Student: What surface does this 66-residue minibinder cover on its target, a sperm-associated antigen 1-like protein?

Target: MDATALTEREKVLVASREKDKGNEAFKANDYEEAVLYYTRSLSVLPTVAGYNNRAQSEIKLQHWHNALNDCQKVLEMEPDNMKALLRRATVLEQQGNYQNAAEDLRNVLQTEPQNITATV

Starting binder: MSKSKKSSSKSISKESRKKLLPRLKKLVPKFLPHLDENKPGSKRPRKLFKAIIQVVEEAVGDYTVD

Modelled complex:
Amino acid sequence: MDATALTEREKVLVASREKDKGNEAFKANDYEEAVLYYTRSLSVLPTVAGYNNRAQSEIKLQHWHNALNDCQKVLEMEPDNMKALLRRATVLEQQGNYQNAAEDLRNVLQTEPQNITATV
Amino acid sequence: MSKSKKSSSKSISKESRKKLLPRLKKLVPKFLPHLDENKPGSKRPRKLFKAIIQVVEEAVGDYTVD
């Protein structure tokens, strides 16, 4: 347990640091670099934030398929994730799939406002 | 007659986001049937759809990375 606990704690720390590096790159508009860091973070620990952040970076790069896949990963983990629904709607709109994009918007709008603001 | 300046230059606060979402829940479904149309060459439905996504994203309050 102790050796396993250290490994899992180290995974959390490493994934968090790689995600933070991705965030810095993203804020500098270096979206290809952001994708690389988020990918490294996700290879260590699959997280909702990692997938959501990589999806947003791929959207900035107009990599619609990659962004869609990442949004799908988030929604498999959290079906009511507001960011992923909105990002998937963005991708679907860009692909001309307005019907499915509207369905994602409908799902966002059906979520209670307190759920949106109670994100941890 | 004075010209009004652009008034939409601010980020929405968390409190304003909470007030905006109930209005969007009532308004957006009225526009969704018009967004289901796939019409080649038409830019107006896409512009409306992008505007709705942007307003909803701002109301959610987290359109950047986390």

Tutor: Its two helices lie on a helical face that includes the target's Leu86, Tyr98, Ala102, Leu105 and Leu109, while its tail reaches target Lys19, Asn53 and Lys83. All structures and outcomes here are computed, with no experimental backing.

Student: In the first trial, are the binder substitutions Lys18Tyr and Lys50Arg deleterious to binding?

Tutor: No, they are predicted to be neutral. Position 18, in the first helix, has no stable contact either way. In the second helix, Arg50 forms a salt bridge with target Glu93, which the lysine only grazed, yet the starting design remains the current lead.

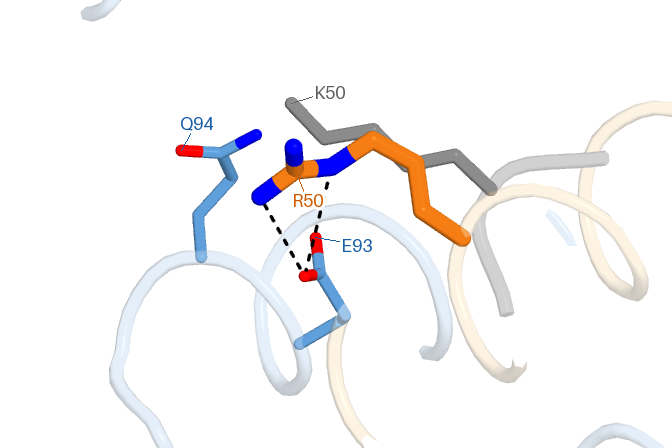
Lys50Arg beside target Glu93 and Gln94, with the old side chain gray, the new one orange and target residues blue. The close-ups each come from a single predicted structure, whose polar contacts are dashed; the description keeps to bonds found in a majority of the models.

Student: Would you expect Leu32Ile with Tyr63Asn to destabilise the complex?

Tutor: No, it is likely stabilised, and this becomes the current lead. Ile32 keeps target Ala102 but leaves Arg106, while tail position 63 remains marginal. The binder shifts, bringing its Leu24, Val28 and Leu35 against target Leu109, Leu105 and Tyr98 respectively. That added hydrophobic packing may explain the gain, though neither substitution can be credited alone.

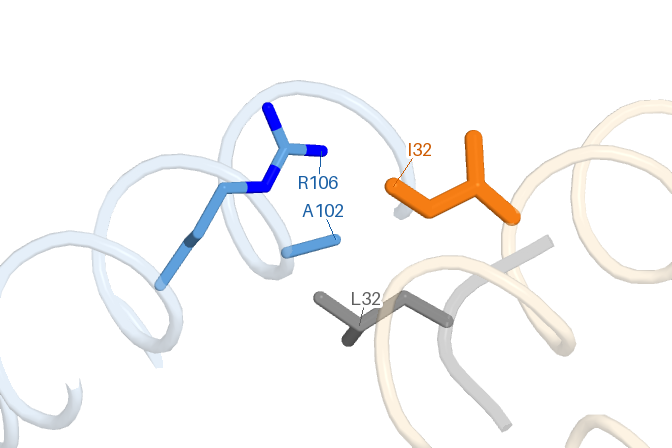
Leu32Ile near target Ala102 and Arg106.

Student: How would you classify the effect of Pro29Asp on binding?

Tutor: Essentially unchanged, by prediction. The proline had no lasting contact, and the aspartate pairs with target Arg106. Competition from water may offset that attraction. It is not kept.

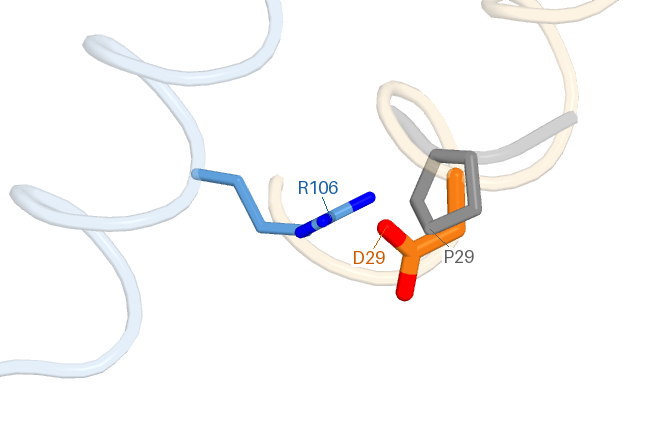
Pro29Asp with target Arg106.

Student: Does Val28Ala with Ile32Met improve, impair or maintain binding?

Tutor: It likely impairs it severely. These first-helix residues rested on target Leu105 and Ala102, and the variant cannot be placed reliably. Smaller alanine and flexible methionine may fill that patch poorly.

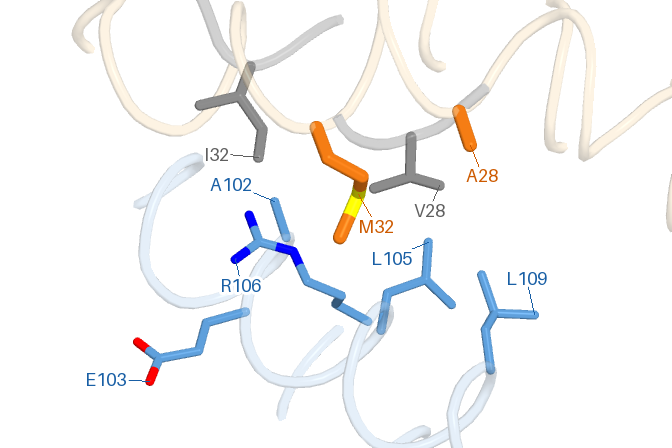
Val28Ala and Ile32Met laid onto the earlier pose, near target Ala102, Leu105, Arg106 and Leu109.

Student: Are Phe49Ser and Val65Ala together deleterious?

Tutor: Yes, predicted binding falls. Binder Phe49 lay against target Glu93, Ala101, Ala102 and Leu105, and serine holds none of them. In the tail, Ala65 gives up valine's packing on target Asn23, Phe26 and Asn53. The binder sits differently, plausibly because two nonpolar anchors have shrunk.

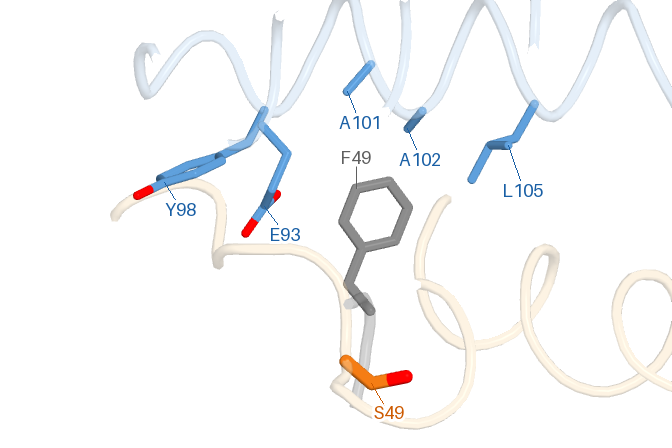
Phe49Ser among target Glu93, Tyr98, Ala101, Ala102 and Leu105.

Student: Would Val28Leu with Asp66Asn destabilise the complex?

Tutor: No, stability likely stays the same, so the current lead stands. Leu28 keeps target Leu105 and adds Arg106. Terminal Asn66 loses the salt bridge to target Lys83 but retains backbone hydrogen bonds to Lys19 and Asn53, which need no side-chain charge.

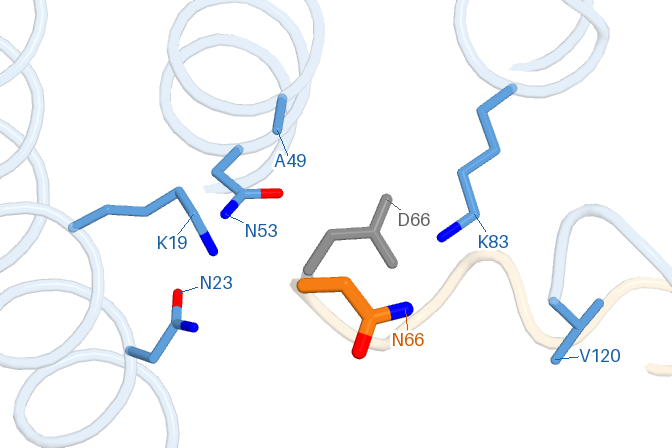
Asp66Asn near target Lys19, Asn53 and Lys83.

Student: With Leu35Val and Glu57Leu, is binding increased, decreased or unchanged?

Tutor: Sharply decreased in the prediction. Binder Leu35 lay on target Tyr98, while binder Glu57 touched target Leu86 and hydrogen-bonded to Thr90. No dependable arrangement emerges. Valine may be too short to reach the ring, but the two effects cannot be separated.

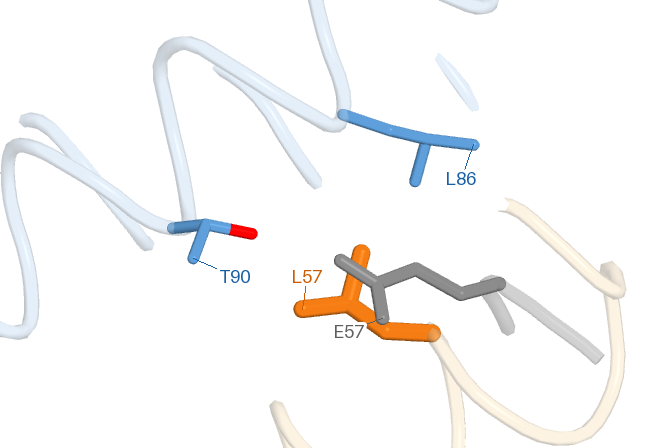
Glu57Leu beside target Leu86 and Thr90.

Student: What is your estimate for Lys25Leu with Glu57Gln?

Tutor: They likely maintain binding, and are not carried forward. Leu25 meets target Leu109 and Gln110 as lysine did, and Gln57 preserves both contacts with target Leu86 and Thr90. Neither charge appears essential.

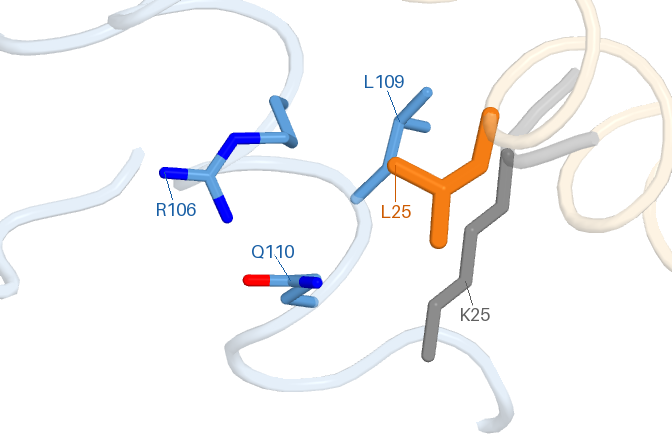
Lys25Leu near target Arg106, Leu109 and Gln110.

Student: Is Leu35Ser with Glu57Pro deleterious?

Tutor: Yes, strongly so in the model, which finds no convincing placement. Serine offers little to cover target Tyr98, and proline could distort the second helix where it meets target Leu86 and Thr90. Either might be responsible.

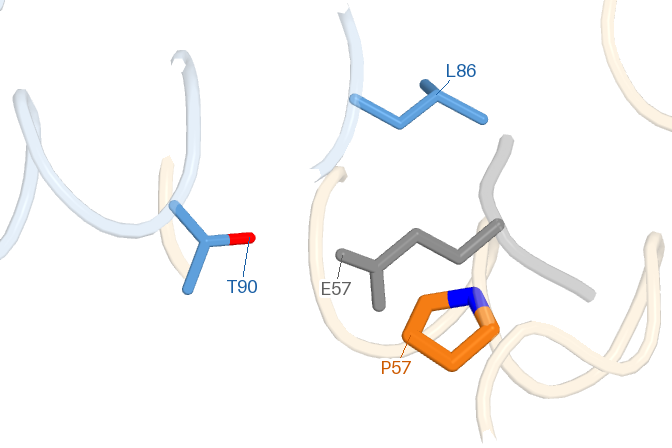
Glu57Pro beside target Leu86 and Thr90.

Student: Would you expect Val56Ile to destabilise the complex?

Tutor: Yes, it likely does. This second-helix residue keeps target Leu86 but trades Leu105 for Leu109. Target Leu105 also gains binder Ile53 and loses binder Val28, suggesting that one extra methyl group disturbs a snug fit.

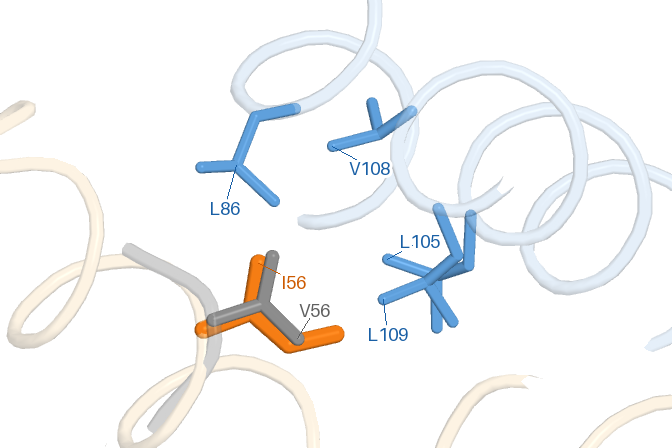
Val56Ile among target Leu86, Leu105, Val108 and Leu109.

Student: How do you classify Pro45Thr with Asp62Ala?

Tutor: Predicted binding is increased, making this the current lead. Position 45, in the second helix, has no persistent contact before or after. Ala62 still lies on target Lys83 and Leu86, with a backbone hydrogen bond to Arg87 replacing the salt bridge. Alanine may suit that partly nonpolar spot, or threonine may help indirectly.

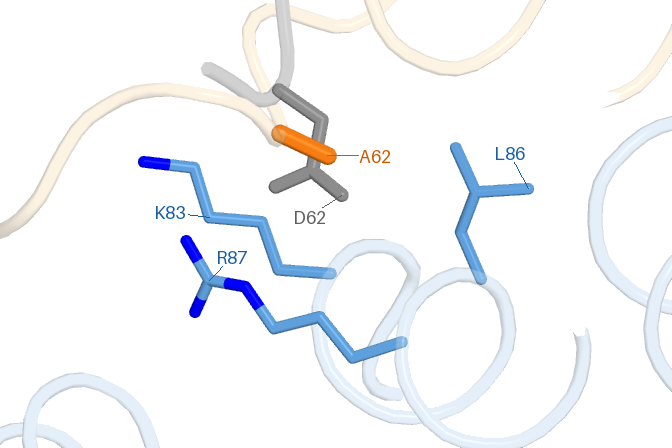
Asp62Ala with target Lys83, Leu86 and Arg87.

Student: Does Val28Ile with Phe49Tyr improve, impair or maintain binding?

Tutor: It likely impairs it greatly. Ile28 keeps target Leu109 but loses Leu105. Tyr49 hydrogen-bonds to the backbone of target Tyr98 but leaves Ala101. As the binder shifts, its Ile32 slips off target Ala102, and its Lys50 and Ile53 off target Glu93. The added bulk may be hard to accommodate.

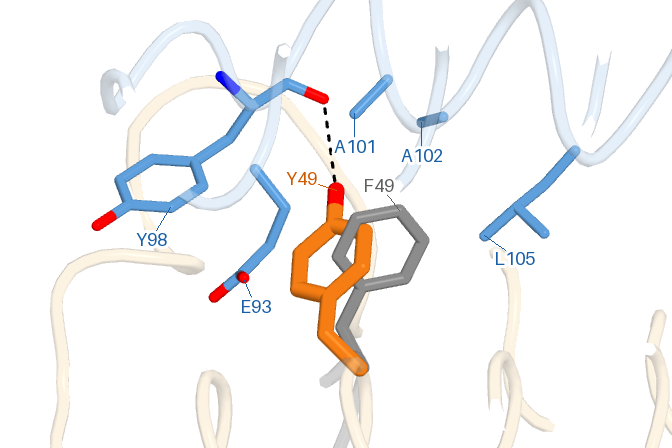
Phe49Tyr among target Glu93, Tyr98, Ala101, Ala102 and Leu105.

Student: Is Glu57Ile deleterious?

Tutor: No, it is predicted to be advantageous and becomes the current lead. By this stage the glutamate only packed against target Leu86. Isoleucine does likewise, and binder Phe49 gains target Tyr98. A hydrocarbon side chain probably suits that leucine better, which hints that Leu35Val was the trouble in the earlier pair with Glu57Leu.

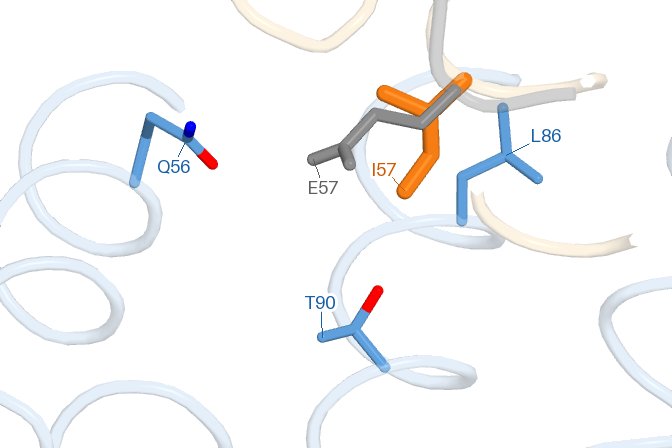
Glu57Ile near target Gln56, Leu86 and Thr90.

Student: Would Lys18Val destabilise the complex?

Tutor: No, stability likely stays the same. The lysine now rests on target Thr117, whereas valine only brushes Ile116 and Thr117. This edge contact seems to matter little, and lysine stays.

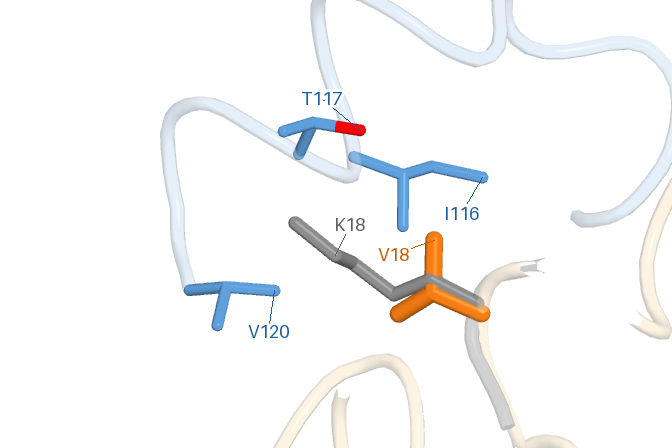
Lys18Val near target Ile116, Thr117 and Val120.

Student: How would you classify Lys14Pro with Gly41Ser?

Tutor: Predicted binding is decreased. Position 14 loses a glancing touch on target Val120, and loop position 41 has no regular partner either way. Binder Ile32 loses its backbone hydrogen bond to target Gln99. Local contacts explain little, though both substitutions could restrict the backbone.

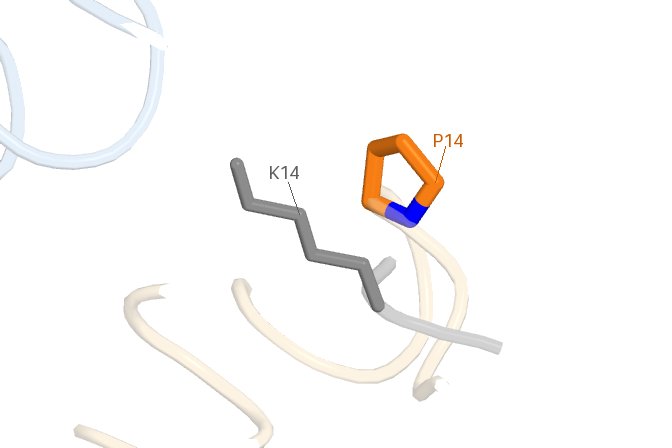
Lys14Pro, with the old binder laid onto the new pose and no target residue close enough to draw.

Student: What is your estimate for Leu35Glu with Ile53Val?

Tutor: They likely impair binding severely. Glu35 leaves target Tyr98, and shorter Val53 gives up target Ala89 and Glu93, merely skimming Thr90 and Leu105. Binder Phe49 loses target Tyr98 too. Reduced packing from both helices is a plausible cause.

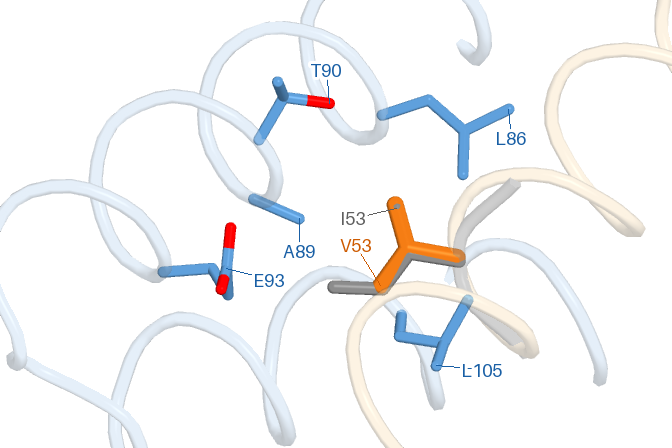
Ile53Val among target Leu86, Ala89, Thr90, Glu93 and Leu105.

Student: Which design is best overall?

Tutor: The one carrying Leu32Ile, Pro45Thr, Glu57Ile, Asp62Ala and Tyr63Asn. Its interface is confidently modelled, and its predicted binding is far better than at the start.

Final binder: MSKSKKSSSKSISKESRKKLLPRLKKLVPKFIPHLDENKPGSKRTRKLFKAIIQVVIEAVGANTVD

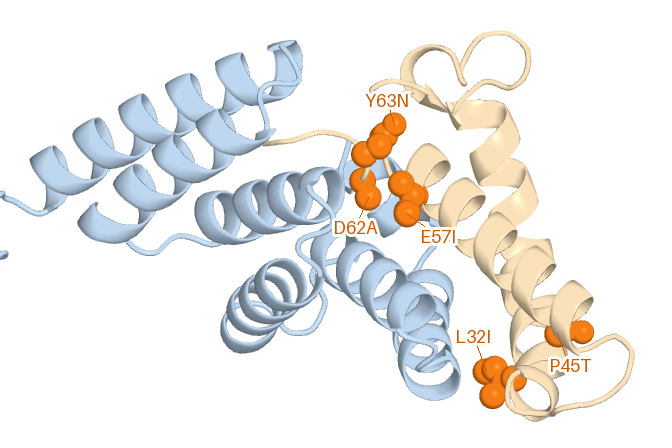
The whole final complex, with the target pale blue, the binder pale orange and side chains that differ from the start as orange spheres.

Student: So what does this target want from a binder?

Tutor: The predictions favor closely fitted hydrophobic side chains. On the binder's first helix, Val28 covers target Leu105 and Leu109, Ile32 covers Ala102, and Leu35 covers Tyr98. On the second, Phe49 spans target Tyr98 to Leu105, Ile53 meets Ala89 and Glu93, and Val56, Ile57 and Val60 surround Leu86.

The binder's tail does well with a small Ala62, a nonpolar Val65 against target Phe26, and backbone hydrogen bonds to target Lys19, Asn53, Lys83 and Arg87. Added salt bridges bring no clear predicted gain.

The predictions argue against enlarging binder Val56. With less certainty, since these substitutions came in pairs, they also disfavor shrinking positions 28, 35, 49, 53 or 65, making 35 or 49 more polar, and putting proline into the helices at 14 or 57.